# Side-chain replacements in a nanobody designed against a MoaD/ThiS family protein

The target was a MoaD/ThiS family protein from Robiginitomaculaceae, with the sequence: MQNIQVEFFGRISDRMGSKRFCDLDSAGMTVGQLRARLANDYEYDELLKPSIRPVINDVMVPEDTVISSQDRVAFFSPLSGG

The binder was a nanobody of 112 residues, which began as: EVQLVESGGGLVQAGGSLRLSCVASGINASLKVMAWYRQPPGNERDWVATIGRRSTYYADSVKGRFTVSRDNAKNTLYLQMNSLEPEDTATYYCWDMLRNIWGQGTLVTVSS

Predicted structure:
């Protein structure tokens, strides 16, 4: 079982905090699957909004992008906090 | 092992309606975070809608015309498609995002 740090930027960090550690499935895990797990486990459907952008290693990526254990994963809300 | 099977596709005239179903079967086949995608002929798979615990989200191209719902007593996800346009022609897939399992797809053809 591998562990990855996930960062949250913008309004979503109010609920998720700036950082969380998440376990990666041994069979591989896409960023879309990770988003769904976080939304479900933290009861926070806002993460499922299409405006929330997944980013791996500072690059916006499609939902079907597979995460490696060395990747830096983040989710960005389009609204910056005032 | 959970399996997803879509149904309800077919040929429909522009302006018509269809209701697609996605039935989950297997041990512990409860539905939680689910999505609908579609693949138009010769094109990439496009996101259509996502349903979470309490919220639903739609692609701009389908907002106001399509409605996703879930019946957990039947382990079934639905996509109600109204005011269909030829551009909605595609194979429609359901996706169990937590399990990363896709259905086999159901073809929807919208004729003018």
């Amino acid at each position: 079982m591998q562990n990855i740090q996930v960062e949250f930027f913008g309004r979503i960090s109010d609920r998720m905090g700036s950082k969380r550690f998440c376990d990666l499935d041994s069979a591989g895990m896409t960023v879309g699957q990770l988003r769904a797990r976080l939304a479900n486990d933290y009861e926070y459907d806002e993460l499922l909004k299409p405006s929330i952008r997944p980013v791996i290693n500072d690059v916006m990526v499609p939902e079907d992008t597979v995460i490696s254990s060395q990747d830096r994963v983040a989710f960005f809300s389009p609204l910056s906090g005032g | 092992e959970v399996q997803l099977v879509e149904s309800g596709g077919g040929l429909v005239q522009a302006g018509g309606s269809l209701r697609l179903s996605c039935v989950a079967s297997g041990i512990n086949a409860s539905l939680k975070v689910m999505a609908w995608y579609r693949q138009p002929p010769g094109n990439e798979r496009d996101w259509v809608a996502t349903i979470g615990r309490r919220s639903t989200y739609y692609a701009d191209s389908v907002k106001g015309r399509f409605t996703v719902s879930r019946d957990n007593a039947k382990n079934t996800l639905y996509l109600q498609m109204n005011s269909l346009e030829p551009e909605d022609t595609a194979t429609y897939y359901c996706w169990d995002m937590l399990r990363n399992i896709w259905g086999q797809g159901t073809l929807v053809t919208v004729s003018s």

The site comprised a helical stretch of the target bearing Gln33, Ala36, Arg37 and Asn40, and the neighbouring segment from Glu43 to Pro50. The nanobody's CDR3 loop lay against the former, its CDR2 loop mainly against the latter, and Val33 of CDR1 bridged them. Numbering is sequential along each chain and follows no antibody scheme.

All structures and binding effects described here were computed, and none was measured. Each variant was compared with the parent sequence, meaning the best design up to that point, which stayed in place unless a change is stated.

## 1. Arginine at position 97

With arginine in place of Met97 in CDR3, the nanobody was predicted to bind far worse. Methionine had rested against the target's Ala36. Arginine gave up that contact and formed a salt bridge with the target's Glu63, but also approached the positively charged Arg35, while the binder's Leu98 lost touch with Asn40. Repulsion and lost packing probably outweighed the new charge pair.

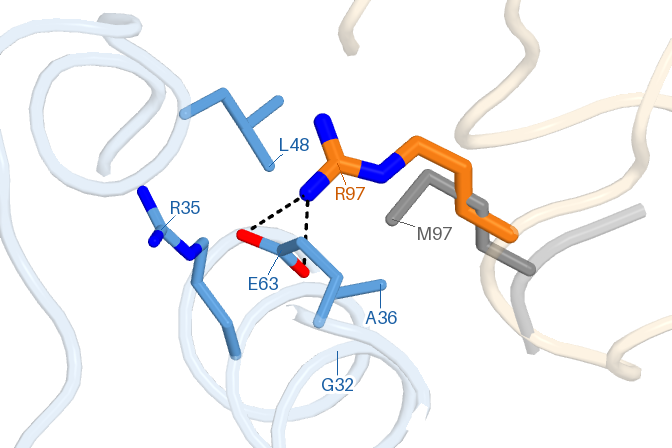
Arginine in place of Met97 near the target's Arg35, Ala36 and Glu63, with the old side chain gray, the new one orange and target residues blue. Dashes in these pictures mark polar contacts in a single prediction; the discussion ignores those that don't recur across predictions.

## 2. Positions 32, 53, 54 and 55

This variant carried arginine in place of Lys32 in CDR1 and, in CDR2, lysine in place of both Arg53 and Arg54 and alanine in place of Ser55. The modelled interface deteriorated. The CDR2 backbone still bonded to the target's Asp45, but the serine's side-chain hydrogen bond to it disappeared, as did position 53's salt bridge with Glu43 and its packing on Asn40 and Glu43. No single replacement could be blamed.

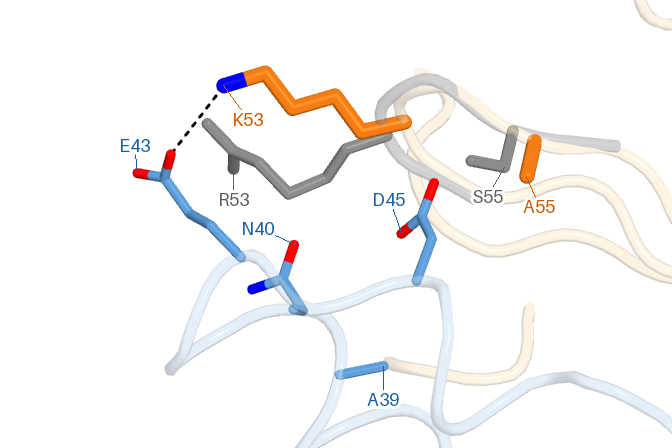
Lysine in place of Arg53 and alanine in place of Ser55, with the target's Asn40, Glu43 and Asp45.

## 3. Lysine at position 98

Lysine in place of Leu98 in CDR3 was predicted to weaken binding greatly. Leucine had covered the target's Ala36, Arg37 and Asn40. Lysine kept the backbone hydrogen bond to Gln33 and gained a salt bridge with Asp41, but left Ala36. An exposed charge pair was apparently a poor exchange for nonpolar cover of the helix.

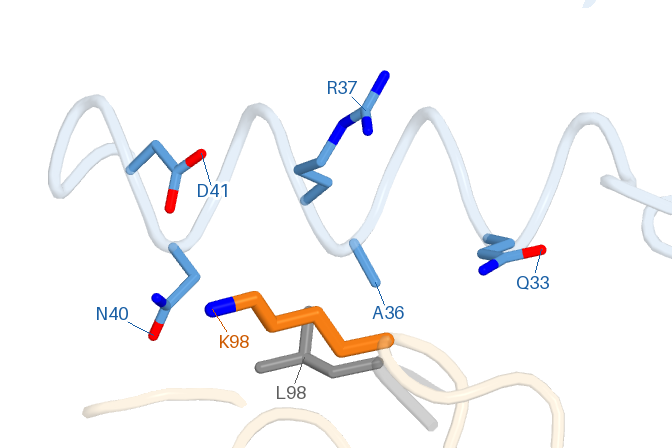
Lysine in place of Leu98, beside the target's Ala36, Arg37, Asn40 and Asp41.

## 4. Tyrosine at position 33

A variant with tyrosine in place of Val33 in CDR1 was predicted to bind more weakly. The ring retained valine's contacts with the target's Ala36 and Leu48, reached Ala39 and Asn40, and hydrogen-bonded to Asp45. These additions did not explain the decline, although crowding by the larger side chain was a possibility.

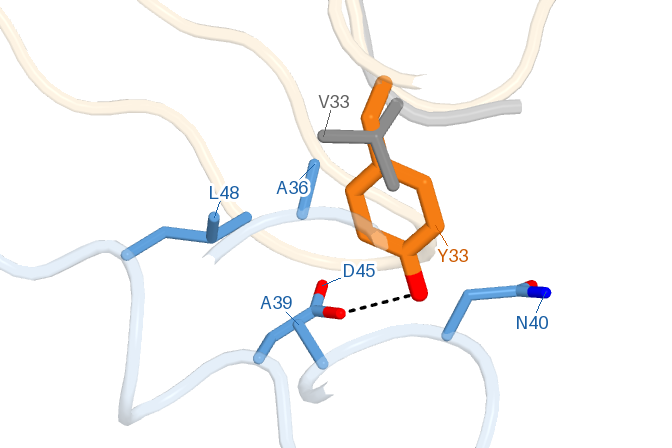
Tyrosine in place of Val33, among the target's Ala36, Ala39, Asn40, Asp45 and Leu48.

## 5. Valine at position 32

Valine in place of Lys32 in CDR1 left predicted binding essentially unchanged. Both side chains merely grazed the target's Asn40, suggesting that the lysine's charge contributed little at this edge of the interface.

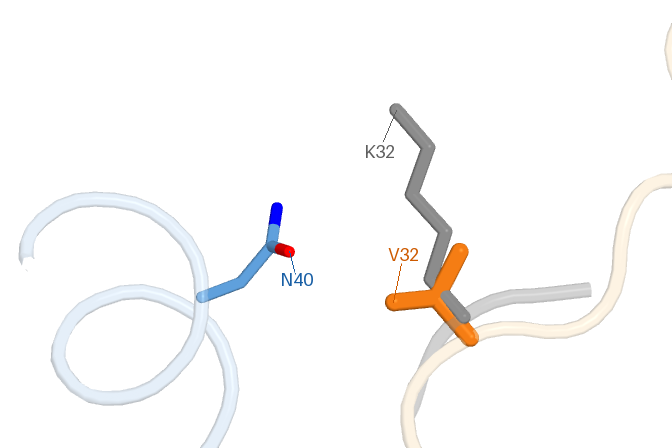
Valine in place of Lys32, near the target's Asn40.

## 6. Tyrosine at position 97

The modelled interface deteriorated sharply with tyrosine in place of Met97. Both residues lay against the target's Ala36, so the contacts offered no explanation. A rigid ring may have fitted less well than methionine's slender, flexible chain.

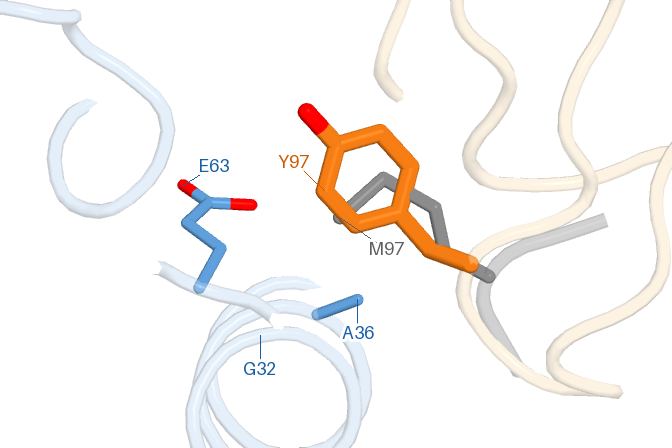
Tyrosine in place of Met97, with the target's Gly32, Ala36 and Glu63.

## 7. Aspartate at position 57

With aspartate in place of Tyr57 in CDR2, the design was predicted to bind worse. Tyrosine had spread over the target's Asp45, Leu48, Lys49 and Pro50 and hydrogen-bonded to the Asp45 backbone, whereas aspartate made only a salt bridge with Lys49. The binder's Arg54 gained a salt bridge with Glu43, but its Ser55 and Met97 lost packing. Nonpolar surface seemed to matter more here than complementary charge.

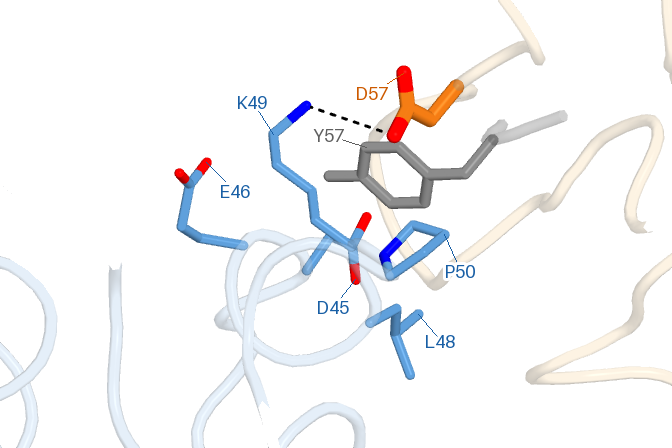
Aspartate in place of Tyr57, beside the target's Asp45, Leu48, Lys49 and Pro50.

## 8. Positions 55, 57, 98 and 100

Glycine in place of Ser55 and leucine in place of Tyr57 in CDR2 were combined with valine in place of Leu98 and tyrosine in place of Asn100 in CDR3. This variant was predicted to bind far more weakly. The original residues had gripped both parts of the site, and no reliable binding arrangement emerged without them, so the individual effects remained unknown.

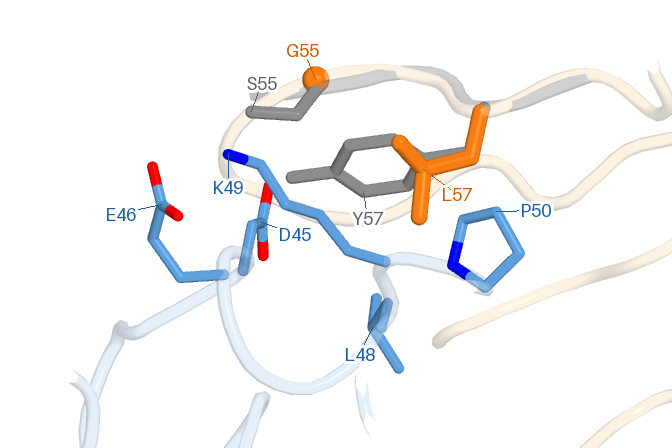
Leucine in place of Tyr57 and glycine in place of Ser55, laid onto the earlier pose near the target's Asp45, Leu48 and Lys49.

## 9. Tryptophan at position 98

With tryptophan in place of Leu98, the nanobody was predicted to bind more tightly, and this became the parent sequence. The new residue left the target's Ala36 but still lay on Arg37 and Asn40, and its backbone now bonded to Arg37 as well as Gln33. The binder's Lys32 also settled against Asn40. Unlike lysine, the broad ring could plausibly cover the arginine without bringing a like charge near it.

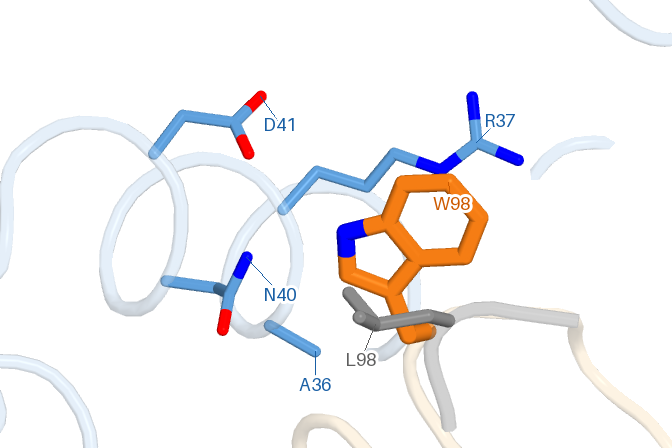
Tryptophan in place of Leu98, with the target's Ala36, Arg37, Asn40 and Asp41.

## 10. Positions 53, 57, 97 and 98

This variant had lysine in place of Arg53, aspartate in place of Tyr57, isoleucine in place of Met97 and glutamate in place of Trp98. Its predicted binding was far worse, and it could not be placed on the target with confidence. Acidic residues had displaced the aromatic rings beside the target's Leu48 and Arg37. Aspartate had already been unfavourable alone, but the shares of the other replacements were unresolved.

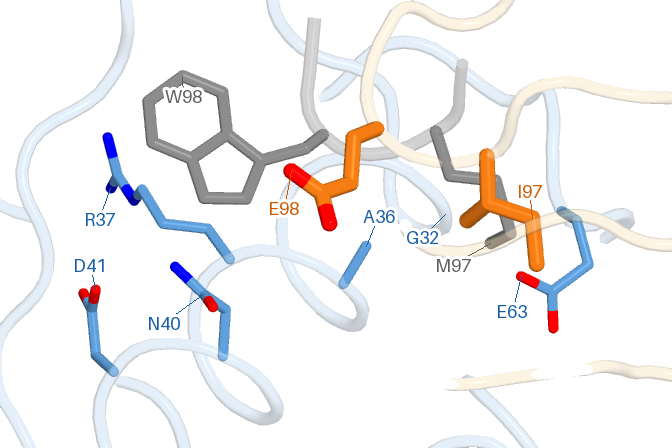
Glutamate in place of Trp98 and isoleucine in place of Met97, with the target's Gly32, Ala36, Arg37 and Asn40.

## 11. Histidine at position 97

Histidine in place of Met97 made the modelled interface much worse. In the parent sequence, methionine lay against the target's Gly32 and Ala36, and with histidine no dependable pose was found. A polar ring was presumably ill suited to this small, nonpolar surface.

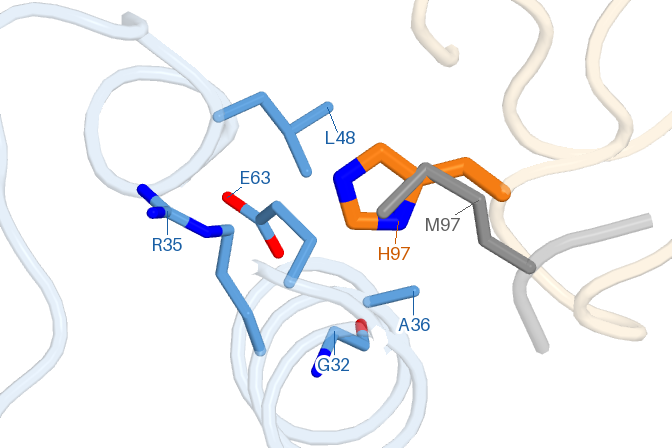
Histidine in place of Met97, near the target's Gly32, Arg35, Ala36 and Leu48.

## 12. Leucine at position 57

The modelled interface improved with leucine in place of Tyr57, and the replacement was carried forward. Leucine gave up tyrosine's hydrogen bond and its contact with the target's Pro50, kept Leu48 and Lys49, and added Glu46. The binder's Arg53 regained its salt bridge with Glu43 and its packing on Asn40, and Arg54 met Glu43, although Lys32, Ser55 and Met97 lost some packing. A compact side chain that was still nonpolar, unlike aspartate, may have let CDR2 seat better.

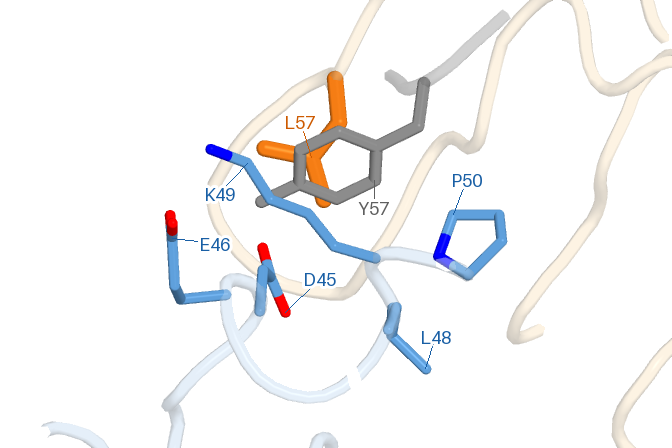
Leucine in place of Tyr57, beside the target's Glu46, Leu48, Lys49 and Pro50.

## 13. Lysine at position 53

Lysine in place of Arg53 in CDR2 was predicted to bind about as well as the parent sequence, and was not retained. It lost a hydrogen bond to the backbone of the target's Asn40, but preserved the packing on Asn40 and Glu43, the salt bridge with Glu43 and the backbone bond to Asp45. Either long, positive side chain appeared adequate.

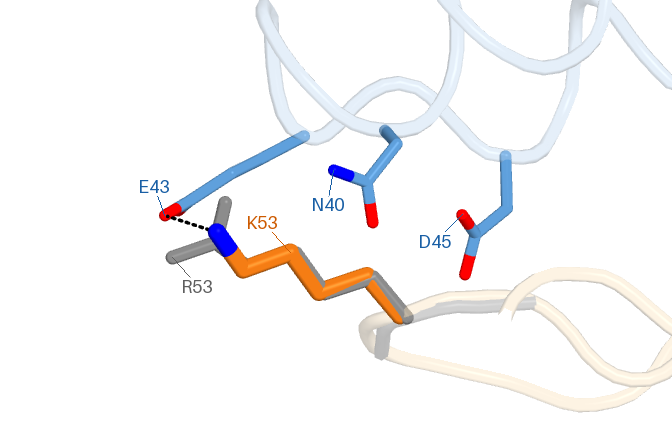
Lysine in place of Arg53, with the target's Asn40, Glu43 and Asp45.

## 14. Arginine at position 100

With arginine in place of Asn100 in CDR3, weaker binding was predicted. Asparagine had touched the target's Gln33, but the nanobody now adopted a different pose, in which arginine bonded to the backbones of the target's Phe8 and Ser18 and lay against Phe9 and Ser18. Because the whole binder had moved, these contacts said little about the original site.

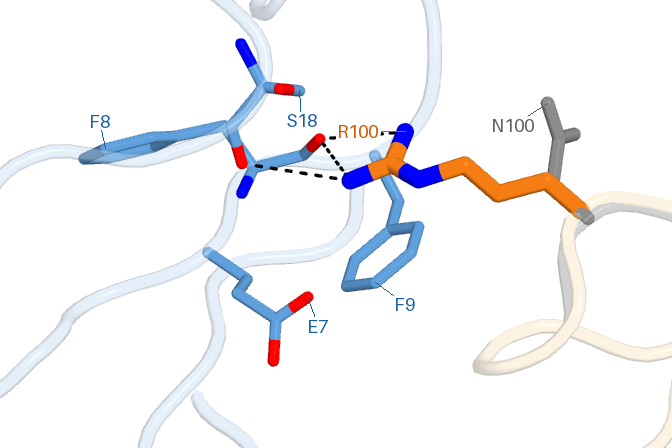
Arginine in place of Asn100, with the old binder laid onto the new pose near the target's Phe8, Phe9 and Ser18.

## 15. Positions 32, 50, 53 and 98

Valine in place of Lys32, valine in place of Thr50 in CDR2, lysine in place of Arg53 and leucine in place of Trp98 were introduced together. The variant was predicted to bind better and became the parent sequence.

Val50, like threonine, packed against the target's Leu48, which the binder's Met97 now reached and its Leu57 left. Lys53 kept the salt bridge with Glu43, and Val32 only brushed Asn40. Leu98 covered Ala36 and Arg37 but lost the backbone bond to Arg37 and the contact with Asn40, against which the binder's Val33 now packed. Exchanging threonine's hydroxyl for a methyl group beside a leucine was a plausible source of the gain, especially as the replacements at 32 and 53 had been neutral alone, but no variant isolated it.

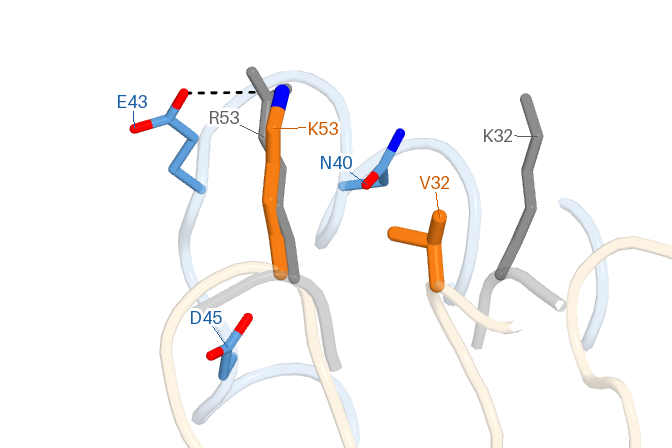
Lysine in place of Arg53 and valine in place of Lys32, with the target's Asn40, Glu43 and Asp45.

## 16. Threonine at position 99

Threonine in place of Arg99 in CDR3 was predicted to bind worse. The arginine's backbone had hydrogen-bonded to the target's Gln33, which threonine hardly reached. Since the lost bond belonged to the main chain, the side chain may have acted through the shape of the loop.

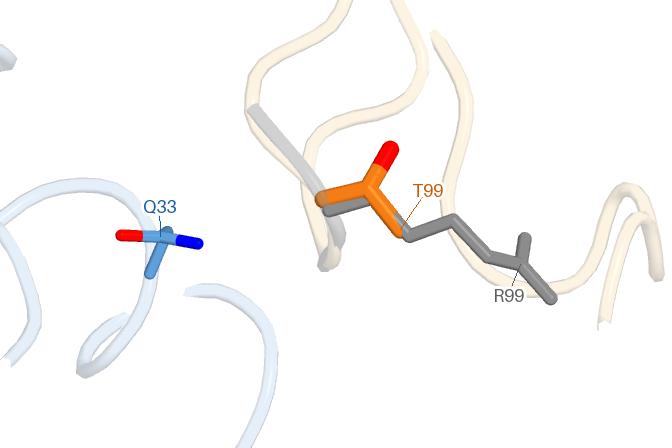
Threonine in place of Arg99, near the target's Gln33.

## 17. Isoleucine at position 97

A large deterioration of the modelled interface followed from isoleucine in place of Met97. Methionine had extended to the target's Leu48 in this parent sequence, whereas the shorter, branched isoleucine met Ala36 instead. Nonpolar character alone thus seemed insufficient, and methionine's unbranched, adaptable shape probably mattered.

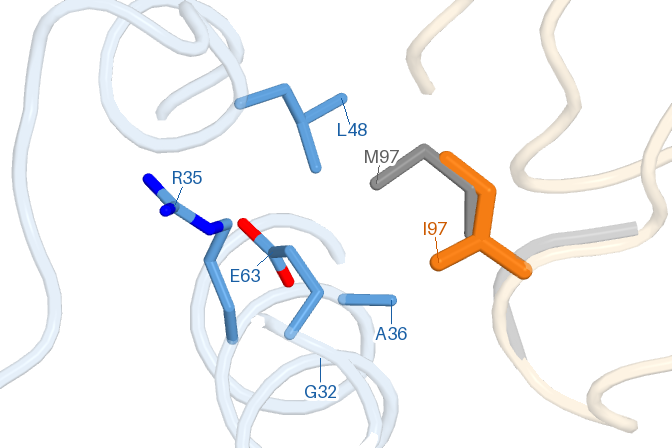
Isoleucine in place of Met97, with the target's Gly32, Ala36 and Leu48.

## 18. Tryptophan at position 99

With tryptophan in place of Arg99, the nanobody was predicted to bind much more weakly. No trustworthy pose was obtained, so the fate of the backbone bond to the target's Gln33 was unknown. Like threonine, the bulky ring may have disturbed the conformation of CDR3.

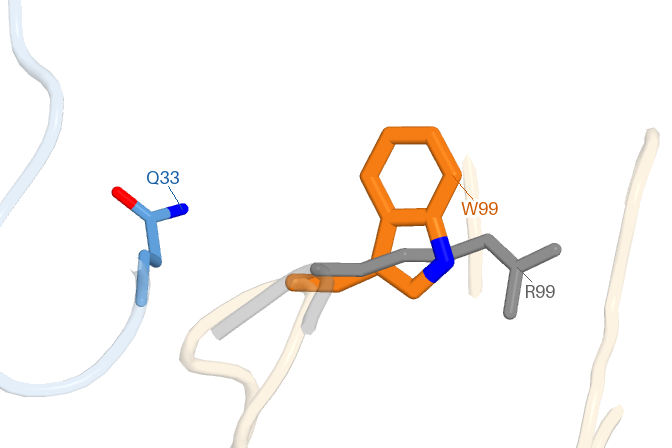
Tryptophan in place of Arg99, near the target's Gln33.

## The best design and the preferences of the site

The best design was variant 15, with the sequence: EVQLVESGGGLVQAGGSLRLSCVASGINASLVVMAWYRQPPGNERDWVAVIGKRSTLYADSVKGRFTVSRDNAKNTLYLQMNSLEPEDTATYYCWDMLRNIWGQGTLVTVSS

It differed from the start by Val32, Val50, Lys53 and Leu57, position 98 having returned to leucine. It was predicted to bind far better than the starting nanobody, and its interface was modelled with confidence.

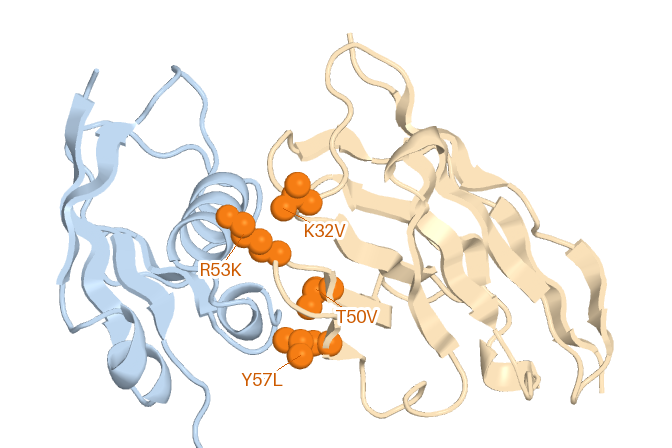
The final complex, with the target pale blue, the binder pale orange and side chains that differ from the start as orange spheres.

The predictions favoured moderately sized nonpolar side chains around the target's Ala36 and Leu48, supplied by the binder's Val33, Val50 and Met97, with methionine preferred to every alternative tried. Beside them, they favoured leucine or tryptophan at position 98 over the target's Arg37, and leucine at position 57 against Glu46 and Lys49. The target's Glu43 and Asp45 were matched by lysine or arginine at position 53, Arg54, Ser55 and the CDR2 backbone. Its Gln33 was held by the CDR3 backbone and Asn100, and Arg99 was best left in place.

The predictions disfavoured rings at positions 33, 97 and 99, and charged residues at 57, 97 and 98, where a new salt bridge never made up for the nonpolar side chain it replaced.